Scientist: The target is a response regulator receiver protein from Chitinophaga: MQKPLLLLIKDTTREKIENEEILYATVEKHYTKIVLINDRNFIVRTSLRRFEKRLPPNLFIRIHKNYIVCLRHIRYVDTVVTMKNGEPLPISKEFKESFLSNFDII

The starting antibody Fv, numbered sequentially along each chain, is: VH: EVQLQQSGPELVKPGASVKMSCKASGYTFTSYLMHWVKQKPGQGLEWIGFIYAKFDYTKYNEKFKGKATLTSDKSSSTAYMELSSLTSKDSAVYYCARFNIYYSKIDYWGQGTTLTVSS VL: DVLMTQTPLSLPVSLGDQASISCRSSQSLSDDDGINLLEWYLQKPGQSPKLLIYKASKRFSGVPDRFSGSGSGTDFTLKISRVEAEDLGVYYCFQQGFKPFTFGGGTKLEIK

This is the structural model for those sequences.
Amino acid sequence: MQKPLLLLIKDTTREKIENEEILYATVEKHYTKIVLINDRNFIVRTSLRRFEKRLPPNLFIRIHKNYIVCLRHIRYVDTVVTMKNGEPLPISKEFKESFLSNFDII
Amino acid sequence: EVQLQQSGPELVKPGASVKMSCKASGYTFTSYLMHWVKQKPGQGLEWIGFIYAKFDYTKYNEKFKGKATLTSDKSSSTAYMELSSLTSKDSAVYYCARFNIYYSKIDYWGQGTTLTVSS
Amino acid sequence: DVLMTQTPLSLPVSLGDQASISCRSSQSLSDDDGINLLEWYLQKPGQSPKLLIYKASKRFSGVPDRFSGSGSGTDFTLKISRVEAEDLGVYYCFQQGFKPFTFGGGTKLEIK
């Protein structure tokens, strides 16, 4: 079982974030923005690549150089990946085949 | 302060095209979706489609494919809708409305653009 | 397309009455996390629609607590505990669970 995250939010206070709360993560300038299903987000001082390594690979997949998504929170997929918050996110060619391999496509 | 300022009323003849605008201010234009909604006089609301300027991604209600074209200009923070091959059935008030992706809601609406198609 | 059916079409009230407006969808709007992307709007005469409730039950900022939304799946309700004059107008439900996104036909709240 993958460990939850403990993110620094103010001074010495950290908040526990369960992996299943994460909708997606993205690059924001020199930080990673973590968007949650509960209408909250966090900015953390790490690269998206470094952050990706902390996430369970059975739950999270890179879809674009700037986006990693939680598989459980995908609403539908067509030319983009639409998350459960309604936001369409781009799939790049480099990641599309790997992304689709996570699904039993009928 | 979030504002969506739509272009003024249009009176046009059948068969023409019209392009109306929605200028956004008070927020980062590329961070939100822009929906377009039709309201015929004395009737309900009908979703036309949206544009996500961040990726130039558009999605249309199938009813409006071929009728409506959604575009945007990031440098002026302006969304556009062009309606083609106009008929009297296109006479309506058209709204732009901002979708907040962080809260999954349409939170602000423009004042509406009245289109009258008259022979 | 998901059909959104509002009842009643017209709801005459006296000021101070409780009002209840129903919205029914032709398919469930609940996702596997229990989220219902259903919104309620009020359109006052001569104005654009204003958001009241999102995600079926969450009040938008600045909306008085006399407004409440409830329901899940296919059945949704907007309640106004004590109607005031500024509450008069046409109420719409709206779903964003399935494309195309669709509005209900509207419920006109008016004085008896």
């Amino acid at each position: 079982m993958q460990k939850p995250l403990l993110l620094l939010i103010k001074d010495t206070t950290r908040e526990k974030i369960e992996n299943e709360e994460i909708l997606y993560a993205t690059v924001e300038k020199h930080y990673t923005k973590i968007v949650l299903i509960n209408d909250r987000n966090f900015i953390v001082r790490t690269s998206l690549r470094r952050f990706e390594k902390r996430l369970p690979p059975n739950l999270f997949i890179r879809i674009h150089k700037n986006y990693i998504v939680c598989l459980r929170h995908i609403r539908y997929v067509d030319t983009v990946v639409t998350m459960k918050n309604g936001e369409p996110l781009p799939i790049s060619k480099e990641f599309k085949e790997s992304f689709l391999s996570n699904f039993d496509i009928i | 302060e979030v504002q969506l300022q739509q272009s003024g009323p249009e009176l046009v003849k059948p068969g023409a095209s019209v392009k109306m605008s929605c200028k956004a201010s008070g927020y980062t234009f590329t961070s939100y979706l822009m929906h377009w909604v039709k309201q015929k006089p004395g009737q309900g609301l009908e979703w036309i489609g949206f544009i996500y300027a961040k990726f130039d991604y558009t999605k249309y209600n199938e009813k409006f494919k071929g009728k409506a074209t959604l575009t945007s200009d990031k440098s002026s923070s302006t969304a556009y809708m062009e309606l083609s091959s106009l008929t009297s059935k296109d006479s309506a008030v058209y709204y732009c409305a901002r979708f907040n992706i962080y809260y999954s809601k349409i939170d602000y609406w423009g004042q509406g653009t009245t289109l009258t198609v008259s022979s | 397309d998901v059909l959104m059916t509002q009842t009643p079409l017209s709801l005459p009230v006296s000021l101070g009455d409780q009002a209840s407006i129903s919205c029914r969808s032709s398919q469930s709007l609940s996702d596997d996390d229990g989220i219902n992307l259903l919104e309620w709007y009020l359109q006052k005469p001569g104005q654009s629609p204003k958001l009241l409730i999102y995600k079926a039950s969450k009040r938008f900022s600045g909306v008085p607590d006399r407004f409440s939304g409830s329901g899940s799946g296919t059945d949704f309700t907007l309640k106004i505990s004590r109607v005031e004059a500024e509450d008069l107008g046409v109420y719409y439900c709206f779903q964003q669970g399935f494309k195309p996104f669709t509005f209900g036909g509207g419920t006109k709240l008016e004085i008896k």

Colleague: All structures and binding effects here are computed predictions, not laboratory measurements.

Scientist: Does light-chain Asp33Phe + Leu37Glu give the target a stronger predicted partner?

Colleague: No, a weaker one is predicted. Light-chain Asp33 hydrogen-bonds to target His73 and forms a salt bridge with Lys84, neither of which phenylalanine can do. Light-chain Leu37 only grazes target Arg75 and Lys84. The variant has no reliable pose, so the cause is uncertain.

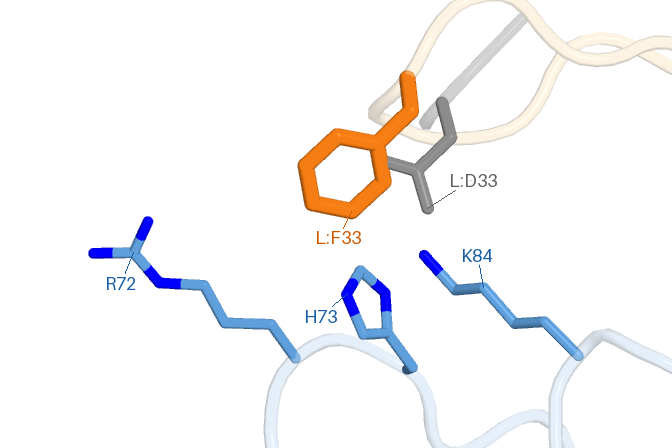
Light-chain Asp33Phe with target Arg72, His73 and Lys84, showing the old side chain gray, the new orange and the target blue. In every panel, a dashed line is a polar contact in that particular model; the text follows the consensus of the predictions, so the two can differ.

Scientist: Does heavy-chain Ser104Ile + light-chain Gly97Leu improve predicted binding?

Colleague: Yes, predicted binding improves, making this the incumbent. In CDR-H3, Ile104 trades serine's hydrogen bond to the target Asn85 backbone for packing against that residue. In CDR-L3, where glycine hardly reaches target Arg75, Leu97 rests against it and makes a backbone hydrogen bond to Tyr76. Added nonpolar contact may help at either site.

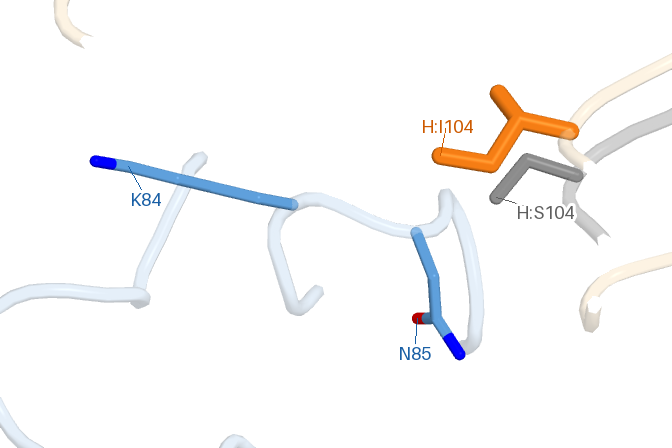
Heavy-chain Ser104Ile with target Lys84 and Asn85.

Scientist: Does heavy-chain Tyr103His gain or lose modelled affinity?

Colleague: Neither; modelled affinity is about conserved, and the incumbent stays. Both rings lie against target Asp39, which may explain the tolerance, though light-chain Lys99 loses its packing on target Tyr76.

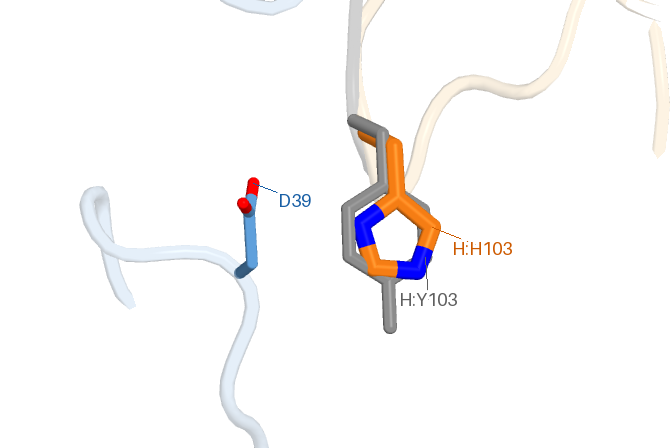
Heavy-chain Tyr103His with target Asp39.

Scientist: After heavy-chain Ile101Phe, does predicted binding go down?

Colleague: No, it is predicted to go up, and the mutation is kept. Isoleucine makes a backbone hydrogen bond to target Asn85 and touches Glu87. Phenylalanine gives up that bond but covers Asn85, Gly86, Glu87 and Pro88, while heavy-chain Tyr102 gains contact with target Asp39. A broad, flat ring seems to suit this stretch, where glycine leaves the backbone accessible.

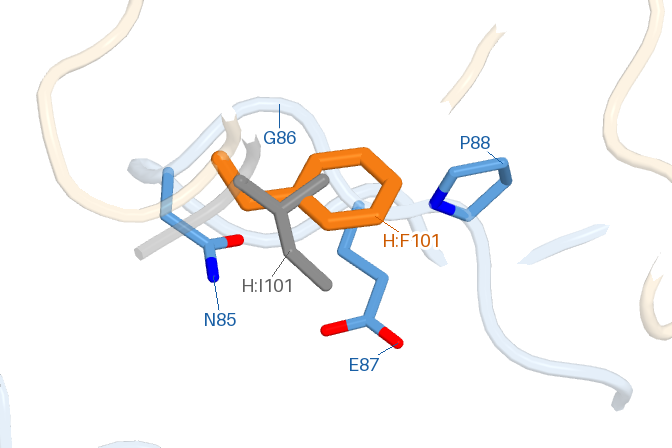
Heavy-chain Ile101Phe with target Asn85, Gly86, Glu87 and Pro88.

Scientist: Tell me if light-chain Ile35Val compromises computed binding.

Colleague: No, computed binding is essentially intact. Neither side chain at this CDR-L1 position touches the target consistently, so losing one carbon probably matters little. The incumbent keeps isoleucine.

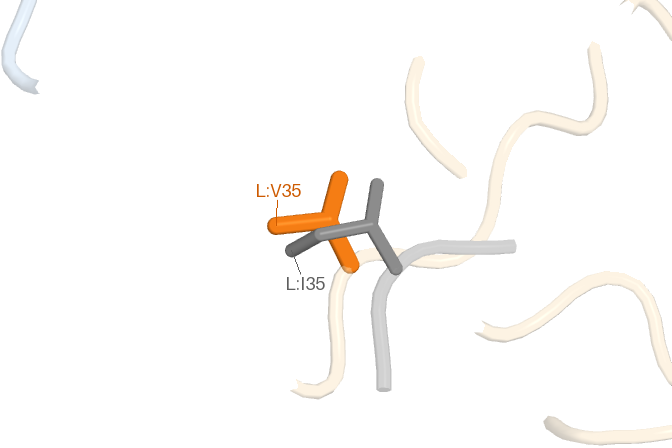
Light-chain Ile35Val, with no target residue close enough to draw.

Scientist: Does heavy-chain Tyr52Pro + light-chain Leu37Asp leave predicted affinity intact?

Colleague: No, predicted affinity drops sharply, with no dependable pose. Heavy-chain Tyr52 hydrogen-bonds to target Glu87 and packs against it and Pro88. Proline lacks the aromatic ring and hydroxyl, and might distort CDR-H2. But light-chain Leu37, which just brushes target Arg75, has now become acidic in both unsuccessful pairs, so it may contribute too.

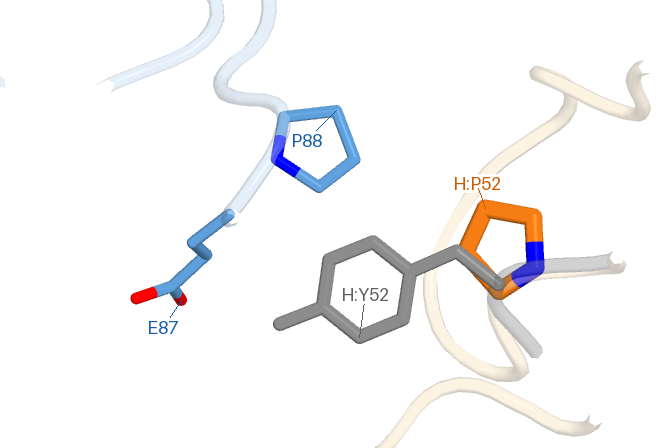
Heavy-chain Tyr52Pro with target Glu87 and Pro88.

Scientist: Is heavy-chain Tyr102Thr + light-chain Asp31Asn expected to make a stronger partner than the incumbent?

Colleague: No, a weaker one is expected. Heavy-chain Thr102 retains tyrosine's contact with target Asp39, but neutral light-chain Asn31 loses the salt bridge to target Arg75 and finds no steady replacement. That lost charge pair is a plausible cause, although heavy-chain Phe101 also slips off target Asn85.

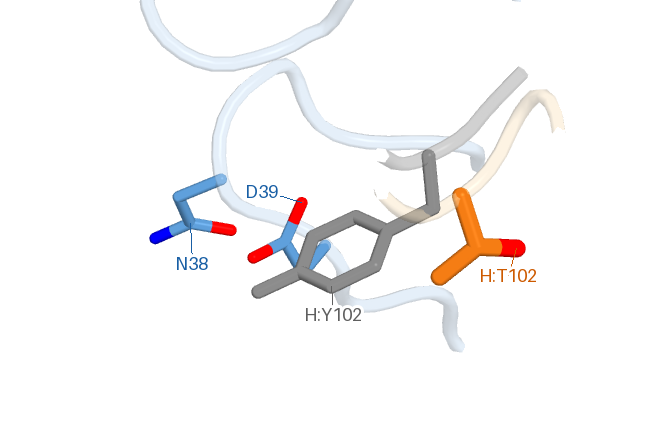
Heavy-chain Tyr102Thr with target Asn38 and Asp39.

Scientist: Does heavy-chain Phe55Asn + Ile104Lys improve modelled binding?

Colleague: No, it makes modelled binding worse. Heavy-chain Phe55 lies against target Tyr67 and Pro90; asparagine exchanges that packing for a hydrogen bond to the Pro88 backbone. Heavy-chain Lys104 replaces contact with target Asn85 with a positive charge near Arg75. Lost packing and repulsion could both matter.

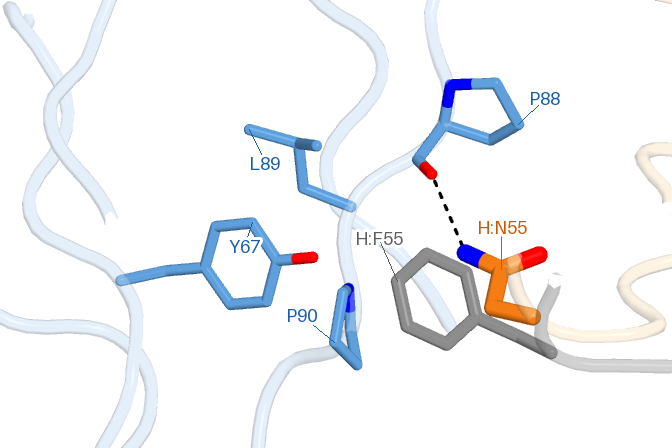
Heavy-chain Phe55Asn with target Tyr67, Pro88, Leu89 and Pro90.

Scientist: Does heavy-chain Tyr57His + light-chain Asp33Ile gain or lose predicted affinity?

Colleague: It loses predicted affinity. Heavy-chain Tyr57 spans target Val80 and Pro88, whereas the smaller histidine reaches only Val80. Light-chain Ile33 cannot keep the salt bridge to target Lys84 and merely skims it and Ile37. Either loss could be responsible.

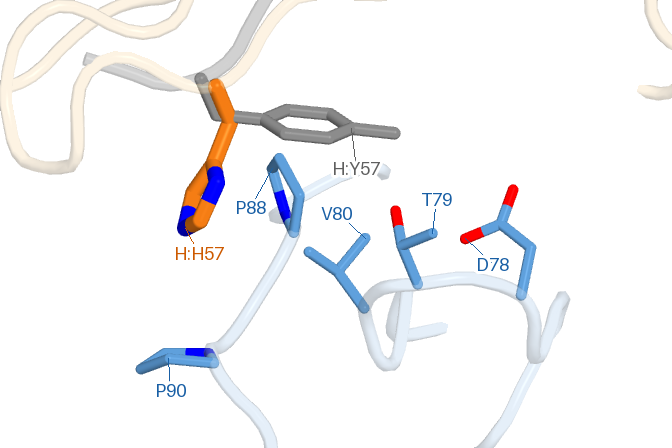
Heavy-chain Tyr57His with target Asp78, Thr79, Val80, Pro88 and Pro90.

Scientist: With heavy-chain Phe101His, does computed binding fall?

Colleague: Yes, computed binding falls. Histidine still touches target Asn85 and Glu87, even hydrogen-bonding to the latter, but loses Gly86 and Pro88. Nearby, heavy-chain Lys54 gains a salt bridge to target Glu87, and heavy-chain Phe55 shifts from target Tyr67 toward Val80 and Pro88. The new polar contacts apparently cannot replace phenylalanine's coverage.

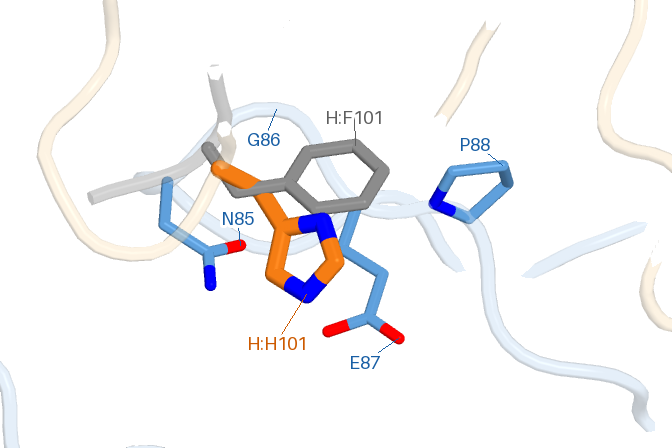
Heavy-chain Phe101His with target Asn85, Gly86, Glu87 and Pro88.

Scientist: Tell me whether heavy-chain Leu33Phe + Tyr102Val compromises predicted binding.

Colleague: Yes, predicted binding is severely compromised. In the incumbent, heavy-chain Leu33 in CDR-H1 meets target Pro88, and heavy-chain Tyr102 meets target Asp39. Phenylalanine might crowd the proline, but without a trustworthy pose that is conjecture.

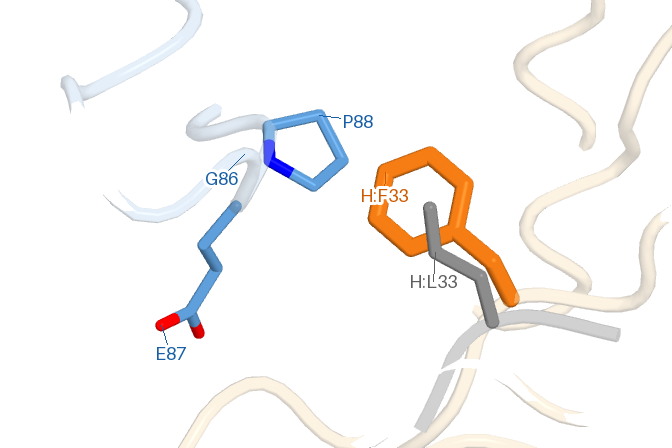
Heavy-chain Leu33Phe with target Gly86, Glu87 and Pro88.

Scientist: Does heavy-chain Leu33Phe + Tyr57Asp preserve modelled affinity?

Colleague: No, modelled affinity drops steeply, again without a credible pose. Both original residues pack against target Pro88, and the tyrosine also covers Val80, a nonpolar surface ill suited to aspartate. Two large losses sharing Leu33Phe make it suspect, though neither trial isolates it.

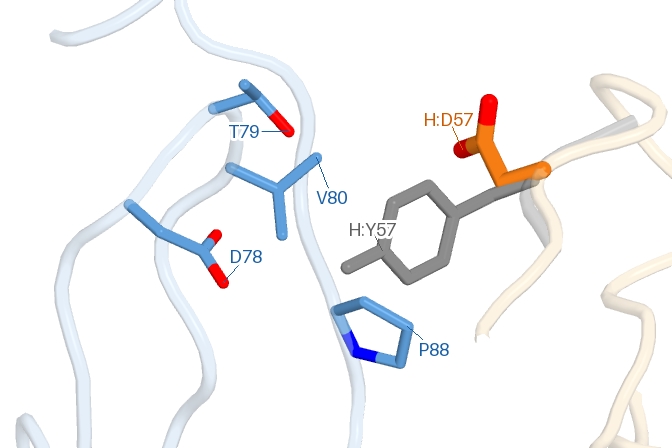
Heavy-chain Tyr57Asp, laid onto the earlier design's pose, with target Asp78, Thr79, Val80 and Pro88.

Scientist: Does heavy-chain Tyr57Glu alone make a stronger predicted partner?

Colleague: No, a weaker one is predicted. Like histidine, glutamate keeps target Val80 but loses Pro88, and it brings negative charge near Asp78. Heavy-chain Lys59 gains a hydrogen bond to target Thr79, seemingly too little to compensate for the ring.

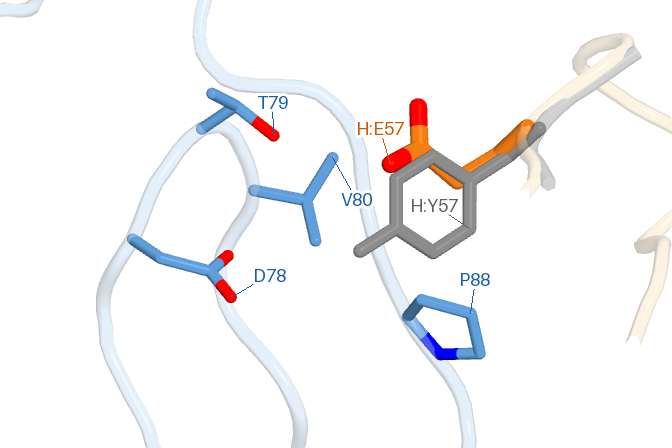
Heavy-chain Tyr57Glu with target Asp78, Thr79, Val80 and Pro88.

Scientist: Does light-chain Asp32Trp improve computed binding?

Colleague: No, computed binding worsens. Tryptophan packs against target His73, Ile74, Arg75 and Lys84 and hydrogen-bonds to the Arg72 backbone. However, aspartate's salt bridge to Lys84 disappears, as does the one from light-chain Asp31 to target Arg75. This basic patch seems to value charge pairing over bulk.

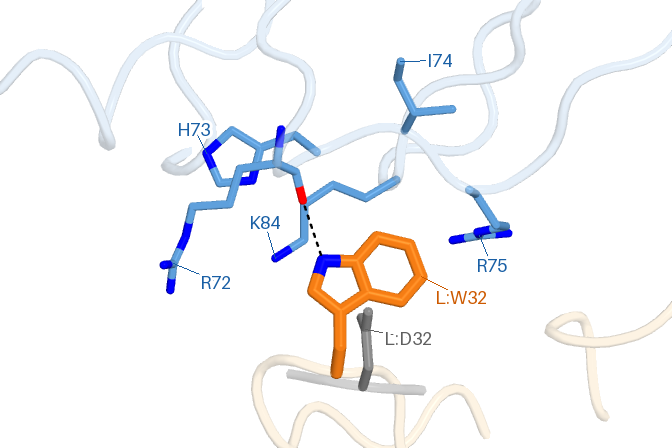
Light-chain Asp32Trp with target Arg72, His73, Ile74, Arg75 and Lys84.

Scientist: Does heavy-chain Tyr102Ser + light-chain Lys99Tyr gain or lose predicted affinity?

Colleague: It gains predicted affinity and becomes the incumbent. Heavy-chain Ser102 keeps little of tyrosine's contact with target Asp39, but light-chain Tyr99 packs against target Tyr76, which lysine scarcely reaches. Heavy-chain Phe50 also gains contact with target Pro88. The aromatic pairing is a plausible explanation, though the mutations' effects cannot be separated.

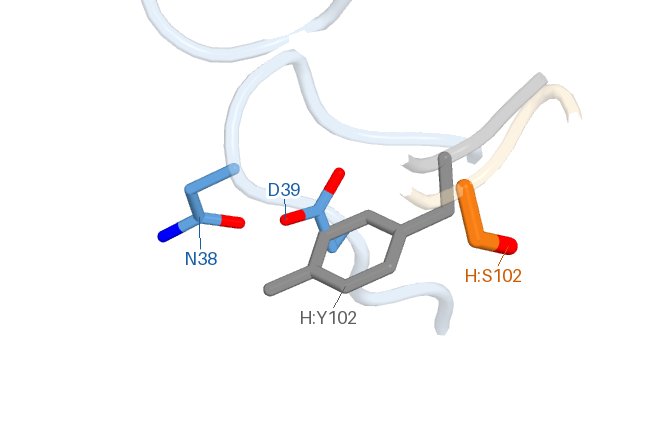
Heavy-chain Tyr102Ser with target Asn38 and Asp39.

Scientist: After heavy-chain Phe101Leu, does modelled binding go down?

Colleague: Yes, modelled binding declines. Of the target stretch from Asn85 to Pro88, leucine retains only Glu87. Heavy-chain Phe50 also loses target Pro88, and heavy-chain Tyr57 loses a hydrogen bond to target Asp78. Hydrophobicity without the ring's shape appears insufficient.

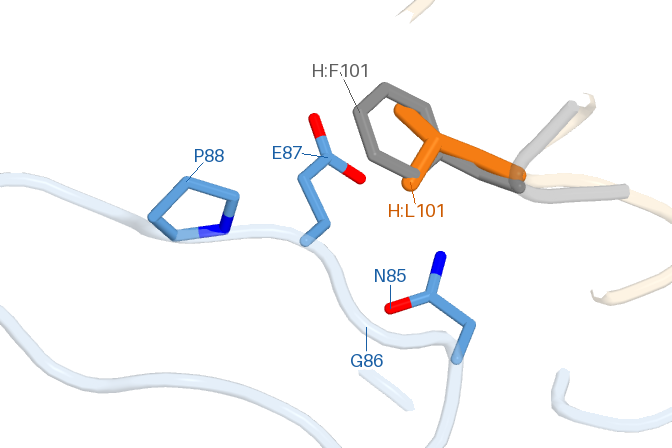
Heavy-chain Phe101Leu with target Asn85, Gly86, Glu87 and Pro88.

Scientist: Tell me if heavy-chain Phe55Tyr + Phe101Ile compromises predicted binding.

Colleague: Yes, predicted binding suffers greatly. Heavy-chain Tyr55 keeps the packing on target Tyr67 and Pro90 and adds a hydrogen bond to Tyr67. Heavy-chain Ile101 touches target Asn85 and Glu87 but loses Gly86 and Pro88. Undoing the earlier gain at 101 probably contributes, though the contacts don't fully explain so large a drop.

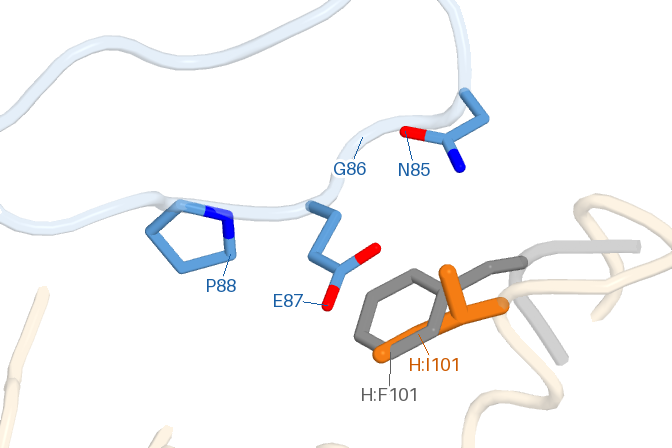
Heavy-chain Phe101Ile with target Asn85, Gly86, Glu87 and Pro88.

Scientist: Which design comes out best overall?

Colleague: The one carrying heavy-chain Ile101Phe + Tyr102Ser + Ser104Ile and light-chain Gly97Leu + Lys99Tyr. It is predicted to bind far better than the start, with moderate confidence in the interface.

Its sequence is: VH: EVQLQQSGPELVKPGASVKMSCKASGYTFTSYLMHWVKQKPGQGLEWIGFIYAKFDYTKYNEKFKGKATLTSDKSSSTAYMELSSLTSKDSAVYYCARFNFSYIKIDYWGQGTTLTVSS VL: DVLMTQTPLSLPVSLGDQASISCRSSQSLSDDDGINLLEWYLQKPGQSPKLLIYKASKRFSGVPDRFSGSGSGTDFTLKISRVEAEDLGVYYCFQQLFYPFTFGGGTKLEIK

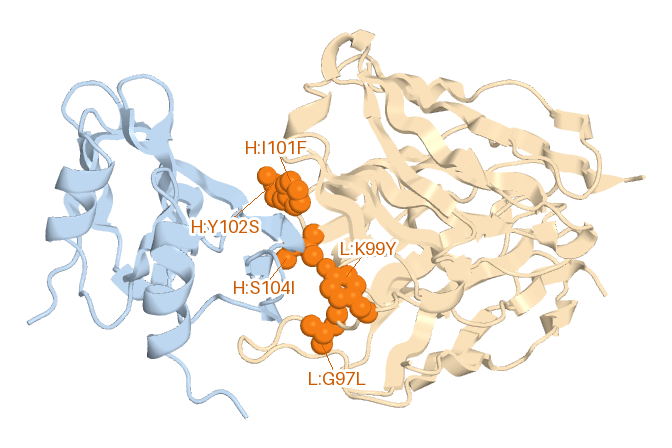
The final complex, with the target pale blue, the binder pale orange and side chains that differ from the start as orange spheres.

Scientist: What does this target want from a binder?

Colleague: The predictions favor broad packing over target Asn85 through Pro88. The clearest preference is heavy-chain phenylalanine at 101, over isoleucine, leucine or histidine. Heavy-chain Leu33, Phe50, Tyr52 and Tyr57 surround target Pro88, while heavy-chain Phe55 covers target Tyr67 and Pro90.

They also favor charge pairing: light-chain Asp31 with target Arg75, and light-chain Asp32 and Asp33 with target Lys84. Heavy-chain Lys59 likewise pairs with target Asp78, though it is never varied. Nonpolar heavy-chain Ile104 and light-chain Leu97, and aromatic light-chain Tyr99, are favored on the evidence of paired mutations. Heavy-chain 102 and 103 and light-chain 35 appear more forgiving.

The predictions discourage removing the CDR-L1 aspartates or putting an acid at heavy-chain 57. Less certainly, they warn against phenylalanine at heavy-chain 33, proline at heavy-chain 52, lysine at heavy-chain 104 and acids at light-chain 37.